# Single edits to a minibinder against a PqqD family protein

Target, an HPr-rel-A system PqqD family protein from Sphingomonadaceae (possibly one domain of it): MPARYCQDSPDAILCCALEDMVLLYHRPSGQTNMTISPVPEILATLDDGAALTADEILGQLALRYDPGEPGEALPLVEAHLAELAALGLVRIA

Starting minibinder, 89 residues: MSLTLEELEKVVKAIERVISKAMRKYREENPGRLPSASFERELDALREPYQFFFALVSGRRNGGVISPSELEKAERYLEIVEEFIEKYR

Computed backbone of the complex, before any changes:
């Protein structure tokens, strides 16, 4: 069964949008992380307690973006999710 | 060398501007596309410098001082920032 990802606890992440980047403040760790697309968009798919697989996240992104070749896009989403999980910003539900 | 709060704030803003220029150029050349792996990897080089200077600004606003090791790190990171500023002039 493919993993489902969700954000850390409610209100764990504070987003500060700048013109072309988003700063993510993680309240439990106190760390600020600089991100660019598609990381903020990935996190937005997980808002409101959503728990999604990487395929479902990519499907949500594809509603607004051209993700390019499917064989390239899914591994990139998975890589971002792995990085976010290592930072504590997402977890496997 | 020493870095004033004003100088640190200018560096933070300069990094934000160069990221904006790079992102705008990418979007113009690749309309509607998600960033490619190579583009993300290029800009990832700015992540640590940005976070470093951002933290220094916060520290100086709270009355902190910059250590000699932080100054050495700042010099290395400024070289990276200046390369990107030149590239996206």
């Amino acid at each position: 069964m493919p993993a489902r990802y969700c954000q850390d606890s409610p209100d764990a992440i504070l987003c500060c949008a700048l013109e072309d980047m988003v700063l993510l403040y993680h309240r439990p760790s106190g760390q600020t992380n600089m991100t660019i697309s598609p990381v903020p968009e990935i996190l937005a798919t997980l808002d409101d307690g959503a728990a999604l697989t990487a395929d479902e996240i990519l499907g949500q992104l594809a509603l607004r973006y051209d993700p390019g070749e499917p064989g390239e896009a899914l591994p990139l989403v998975e890589a971002h999710l792995a990085e976010l999980a290592a930072l504590g910003l997402v977890r496997i539900a | 060398m020493s870095l004033t709060l004003e100088e640190l704030e200018k560096v933070v803003k300069a990094i934000e501007r160069v990221i904006s220029k790079a992102m705008r150029k990418y979007r113009e050349e690749n309309p509607g596309r998600l960033p490619s792996a190579s583009f993300e990897r290029e800009l990832d080089a700015l992540r640590e410098p940005y976070q470093f200077f951002f933290a220094l600004v916060s520290g100086r606003r709270n009355g902190g001082v910059i250590s000699p090791s932080e100054l050495e790190k700042a010099e290395r990171y400024l070289e990276i920032v200046e390369e990107f500023i030149e590239k996206y002039r």

The site includes a hydrophobic patch on the target's strands, formed by Leu18, Met21, Leu23 and Met34. Target loops add Ile36, Pro38, Tyr65 and the acidic Glu19, Asp20 and Asp66, while a helix presents His80. The binder meets this surface with its first two helices and the loop between them.

All structures and binding effects described here are computed predictions, not experimental findings. Each design makes one edit to the running best, initially the starting minibinder.

## Design 1: F54Y

Binder Phe54, in helix 2, rests against target Leu23, and the edit adds a hydroxyl to its ring. The F54Y substitution is predicted to be roughly neutral with respect to affinity. Tyr54 keeps the Leu23 contact and also reaches target Thr32, apparently for little net benefit. Phe54 stays.

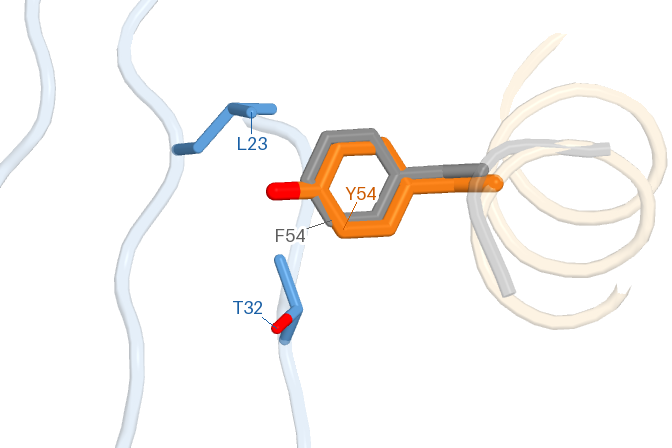
F54Y, with the old side chain in gray, the new one in orange, and target Leu23 and Thr32 in blue. Dashes in these pictures mark polar contacts in a single prediction; the text goes by what most predictions agree on, which may be fewer bonds.

## Design 2: R33E

Arg33, in the binder loop, lies against target Asp66 and forms a salt bridge with it. For R33E, the model expects binding to fall sharply. No reliable bound arrangement emerges, probably because reversing the charge turns attraction to Asp66 into repulsion. The edit is dropped.

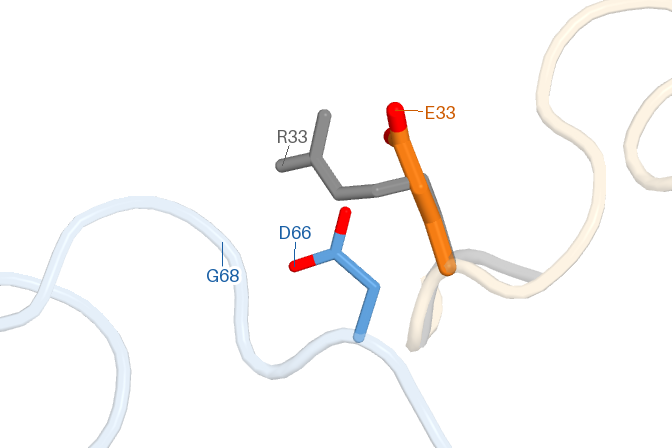
R33E with target Asp66 and Gly68.

## Design 3: P35V

Binder Pro35, in the same loop, touches target Ser37 and Pro38. Set against the running best, the P35V variant has inferior predicted binding. Its placement on the target is uncertain. Proline restricts the backbone, so valine may leave the loop less ready to adopt its bound shape. Pro35 is retained.

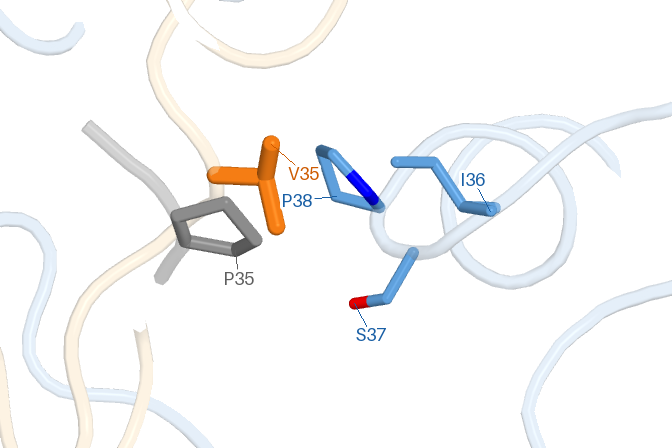
P35V with target Ile36, Ser37 and Pro38.

## Design 4: F54I

Isoleucine replaces the binder's Phe54 ring, which contacts target Leu23. The F54I substitution greatly reduces predicted affinity and is discarded. The complex cannot be modelled with confidence. Isoleucine is also hydrophobic, but it is shorter and branches near the backbone, which suggests that shape matters here.

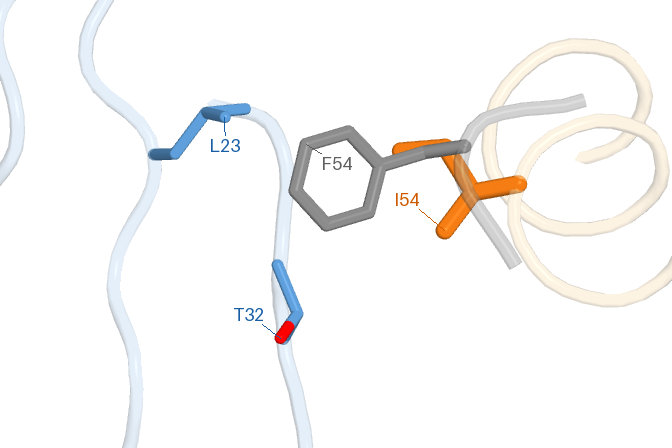
F54I with target Leu23 and Thr32.

## Design 5: I19F

Binder Ile19, in helix 1, sits against target Met21 and Met34. For I19F, the model expects binding to drop steeply. There is no dependable structure from which to read new contacts, but a rigid aromatic ring may be too large for the space beside these methionines. Ile19 stays.

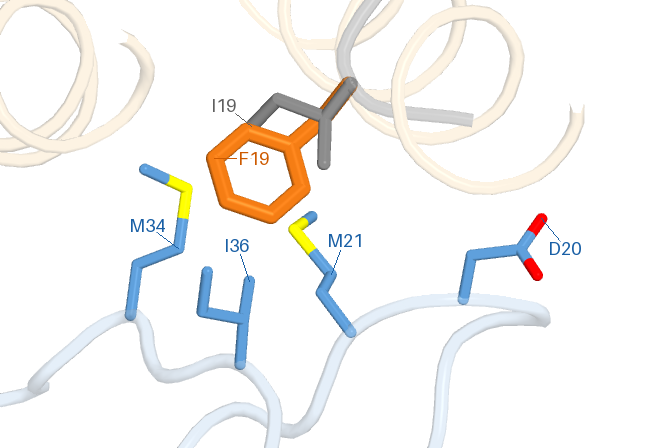
I19F with target Asp20, Met21, Met34 and Ile36.

## Design 6: S20N

Binder Ser20, in helix 1, touches target Asp20 and hydrogen-bonds to it. The S20N variant is compared with the running best, and its predicted binding is superior.

Asn20 hydrogen-bonds to the backbone of target Leu18, Asp20 and Met21 and leans against Glu19. Elsewhere, binder Leu34 gains contact with target Pro38. The asparagine amide reaches farther than the serine hydroxyl and has separate donor and acceptor groups, which probably suits the exposed backbone of this target loop. S20N is carried forward.

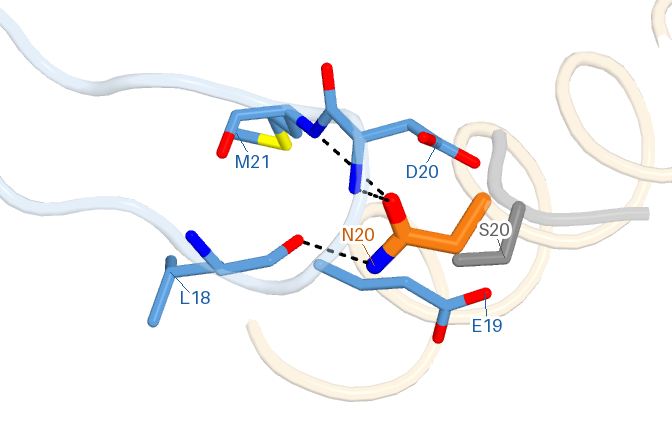
S20N with target Leu18, Glu19, Asp20 and Met21.

## Design 7: E16L

In the running best, Glu16 of binder helix 1 touches target Leu18 and Met21. The E16L substitution strongly reduces computed affinity. The binder settles in a different orientation, with Leu16 against target Met34. Although the original neighbours are hydrophobic, leucine's branched end may fit poorly beside them or favor a competing arrangement. The edit is not kept.

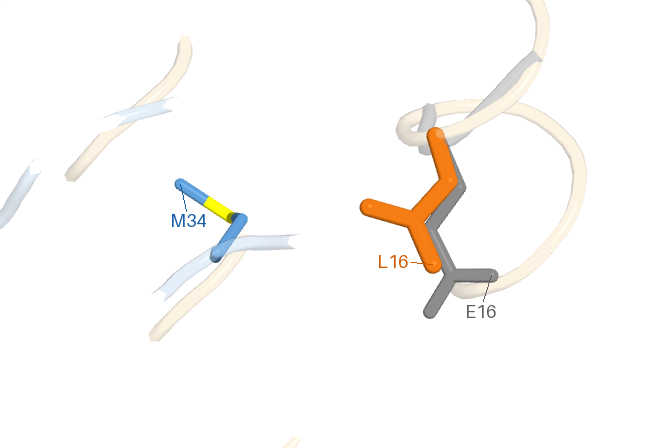
E16L with target Met34, the earlier binder overlaid on the variant's pose.

## Design 8: R47K

Binder Arg47, in helix 2, lies along target Met34, and lysine preserves its positive charge. For R47K, the model expects binding to hold about level. Lys47 still touches Met34 and adds a salt bridge to target Glu83. The cost of desolvating and ordering the charged groups may cancel that attraction. Arg47 remains.

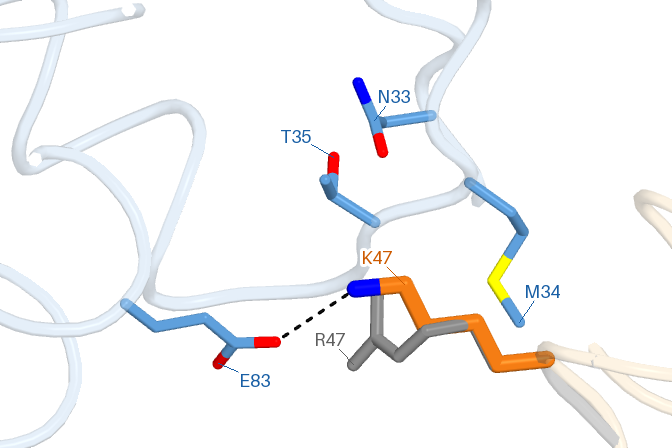
R47K with target Asn33, Met34, Thr35 and Glu83.

## Design 9: E16A

Binder Glu16, beside target Leu18 and Met21, is trimmed to a methyl side chain. Against the running best, the E16A variant shows superior modelled binding.

Ala16 touches only Met21, so added contact does not explain the gain. Alanine favors helices, and it removes a negative charge near an acidic target loop. Leucine also removes that charge yet fares badly, so small size is probably part of the advantage. E16A joins S20N in the running best.

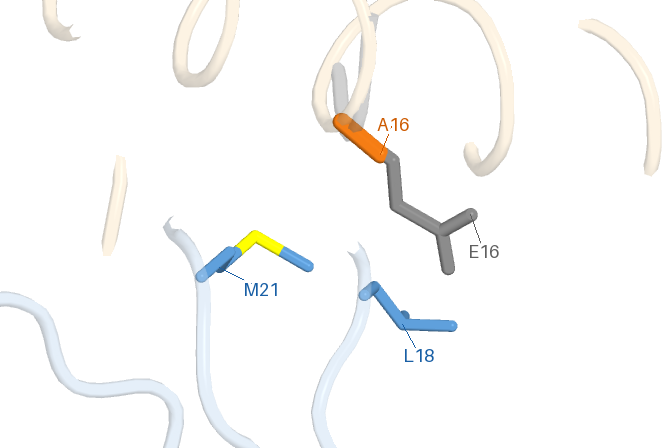
E16A with target Leu18 and Met21.

## Design 10: L34Y

Leu34, in the binder loop, nestles among target Pro38, Leu61, Tyr65 and Pro67, and its backbone hydrogen-bonds to that of target Asp66. The L34Y substitution enhances predicted affinity for the target.

Tyr34 preserves these interactions, extends its packing to target Glu41 and Asp66, and forms a hydrogen bond to the Leu61 backbone. The ring probably fills this partly hydrophobic surface more fully, while the hydroxyl finds a polar partner. L34Y is carried forward with E16A and S20N.

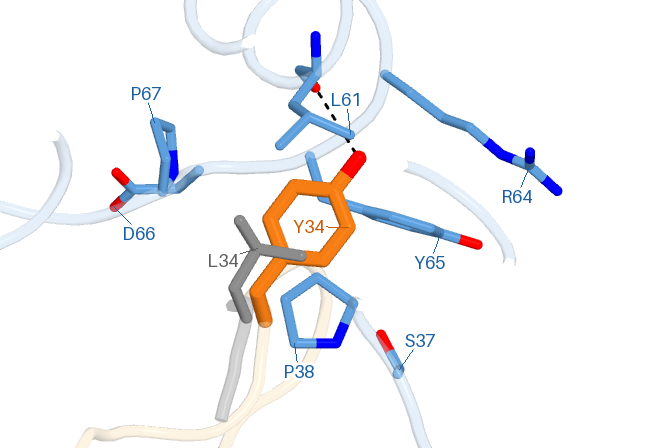
L34Y with target Ser37, Pro38, Leu61, Arg64, Tyr65, Asp66 and Pro67.

## Design 11: G32Y

Gly32, in the binder loop, shares a backbone-to-backbone hydrogen bond with target Asp66. For G32Y, binding is expected to fall substantially. The model finds no convincing way to seat the variant. Glycine permits backbone angles that other residues resist, so tyrosine may distort the loop or crowd the target. Gly32 stays.

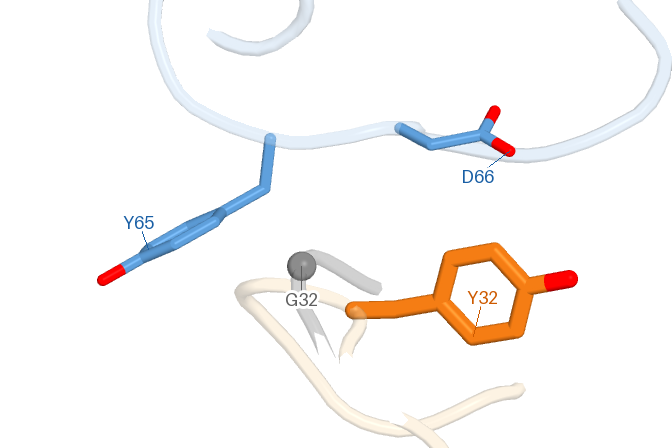
G32Y overlaid on the earlier design's pose, with target Tyr65 and Asp66.

## Design 12: F54Y

Binder Phe54 now touches both Leu23 and Thr32 of the target, and tyrosine again replaces it. Set against the current running best, the F54Y variant has far inferior predicted binding and is rejected.

No trustworthy complex results, although the same edit is neutral in the starting minibinder. The intervening edits may seat the ring with less room for a hydroxyl, but the contacts do not establish the cause.

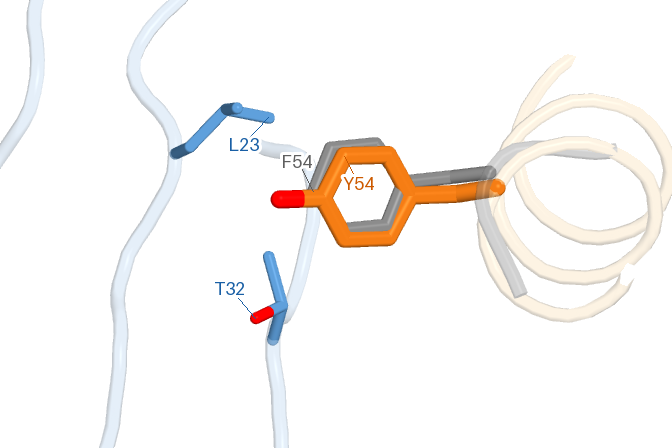
F54Y overlaid on the earlier design's pose, with target Leu23 and Thr32.

## Design 13: M23I

Binder Met23, in helix 1, contacts target Asp20 and Ile36. The M23I substitution reduces modelled affinity. Ile23 has the same partners, so the contacts leave the decline unexplained. Flexible, unbranched methionine may simply conform better to this surface, and it is retained.

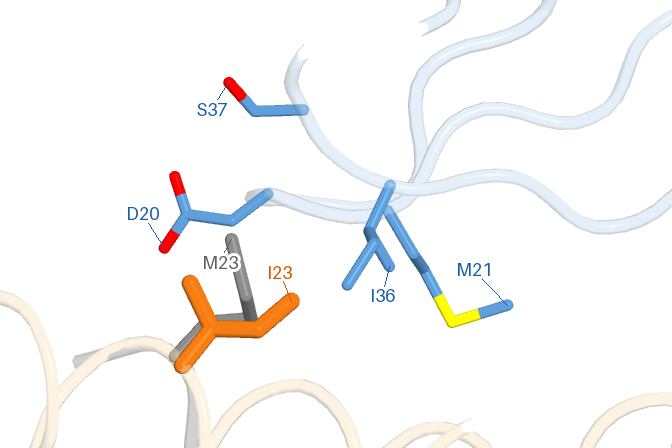
M23I with target Asp20, Met21, Ile36 and Ser37.

## Design 14: R47K

Binder Arg47 still rests on target Met34, and lysine is now tried alongside Ala16 and Tyr34. For R47K, the model expects essentially unchanged binding. Lys47 keeps the Met34 contact and again pairs with target Glu83, while binder Phe54 loses touch with target Leu23. The gain and loss may offset each other, though the salt bridge brings no clear benefit in design 8 either. Arg47 stays.

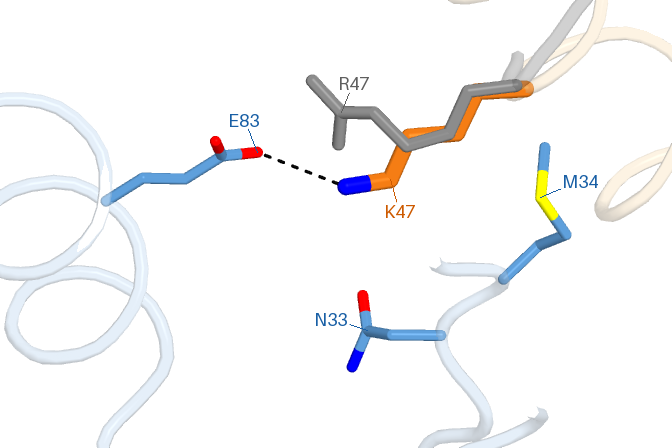
R47K with target Asn33, Met34 and Glu83.

## Design 15: F84M

Binder Phe84, in helix 3, has no persistent contact with the target. The F84M variant is practically indistinguishable from the running best in predicted binding. Met84 also stays out of the interface, which probably explains the tolerance. The edit is not adopted.

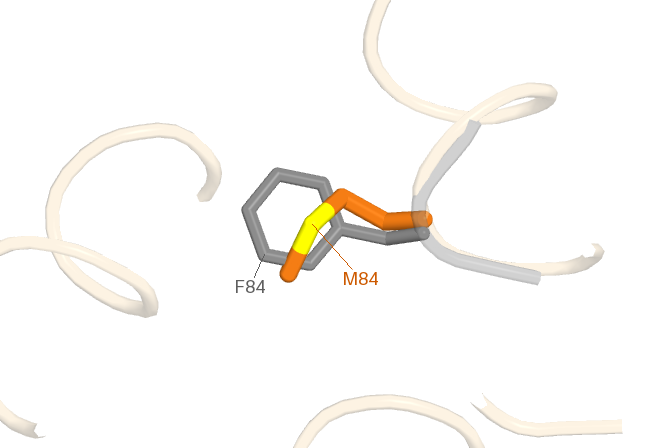
F84M, with no target residue near enough to be drawn.

## Design 16: E40L

Binder Glu40, in helix 2, hydrogen-bonds to target His80. The E40L substitution severely reduces predicted affinity, and the binder's position becomes uncertain. A leucine side chain cannot hydrogen-bond, so the edit likely removes a polar anchor for this helix. Glu40 is kept.

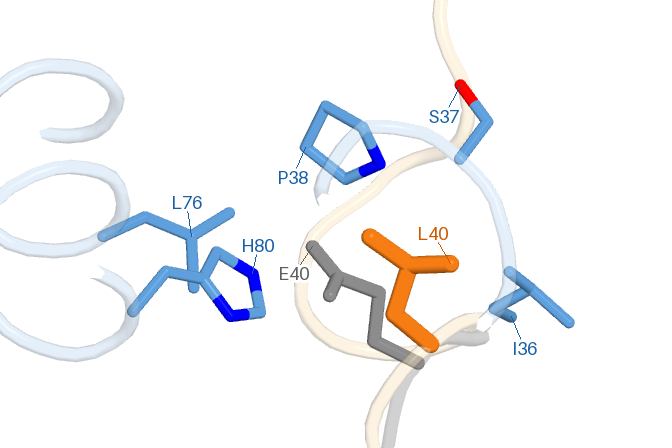
E40L overlaid on the earlier design's pose, with target Ile36, Ser37, Pro38, Leu76 and His80.

## Design 17: L43G

Binder Leu43, in helix 2, makes hydrophobic contact with target Ile36. For L43G, the model expects a large fall in binding and offers no reliable complex. Glycine removes the side chain that covers Ile36 and tends to destabilize helices, and either effect could contribute. Leu43 remains.

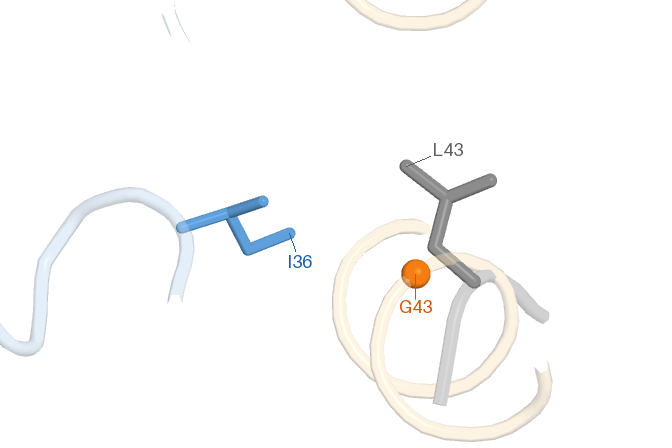
L43G overlaid on the earlier design's pose, with target Ile36.

## Design 18: G32L

Leucine replaces binder Gly32, whose backbone pairs with that of target Asp66. Compared with the running best, the G32L variant has far inferior computed binding and is dropped. Its bound geometry is unresolved, as with tyrosine. Both results suggest that the loop needs glycine's flexibility or small size, although only bulky replacements are tested.

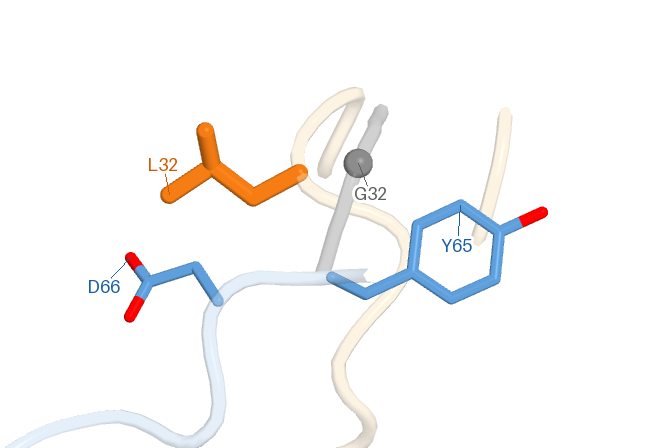
G32L overlaid on the earlier design's pose, with target Tyr65 and Asp66.

## The binder with E16A, S20N and L34Y

The overall best is design 10, which carries these three edits and is predicted to bind far better than the starting minibinder. Its interface is modelled with confidence.

Final sequence: MSLTLEELEKVVKAIARVINKAMRKYREENPGRYPSASFERELDALREPYQFFFALVSGRRNGGVISPSELEKAERYLEIVEEFIEKYR

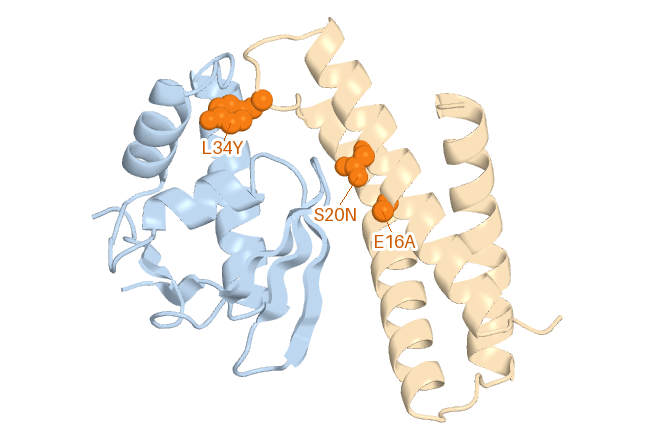
The final complex, with the target in pale blue, the binder in pale orange, and the side chains changed by E16A, S20N and L34Y as orange spheres.

## What this target wants from a binder

In binder helix 1, the predictions favor a small alanine at position 16 and an asparagine at 20 that can hydrogen-bond to the target's backbone. Ile19 is preferred over phenylalanine against target Met21 and Met34, and Met23 over isoleucine against target Ile36. Binder Arg24 and Arg27 pair with target Glu19 and Asp20, though no edit tests their importance.

In the binder loop, the predictions favor glycine at 32, a positive side chain at 33 facing target Asp66, and proline at 35. Position 34 accommodates tyrosine, which combines broad packing with a hydrogen bond to the backbone of target Leu61.

In binder helix 2, they favor a hydrogen-bonding glutamate at 40 for target His80, a hydrophobic leucine at 43 for target Ile36, and phenylalanine at 54 for target Leu23 and Thr32. Arginine and lysine serve about equally at 47. Binder Tyr50 and Gln51 also contact the target's strands but remain untested.

The predictions argue against a negative charge at binder position 33, bulky residues at 32, leucine at 16 or 40, glycine at 43 and isoleucine at 54. Tyrosine at 54 is tolerated in the starting sequence but not in the final one, so even a conservative edit needs rechecking as the interface changes.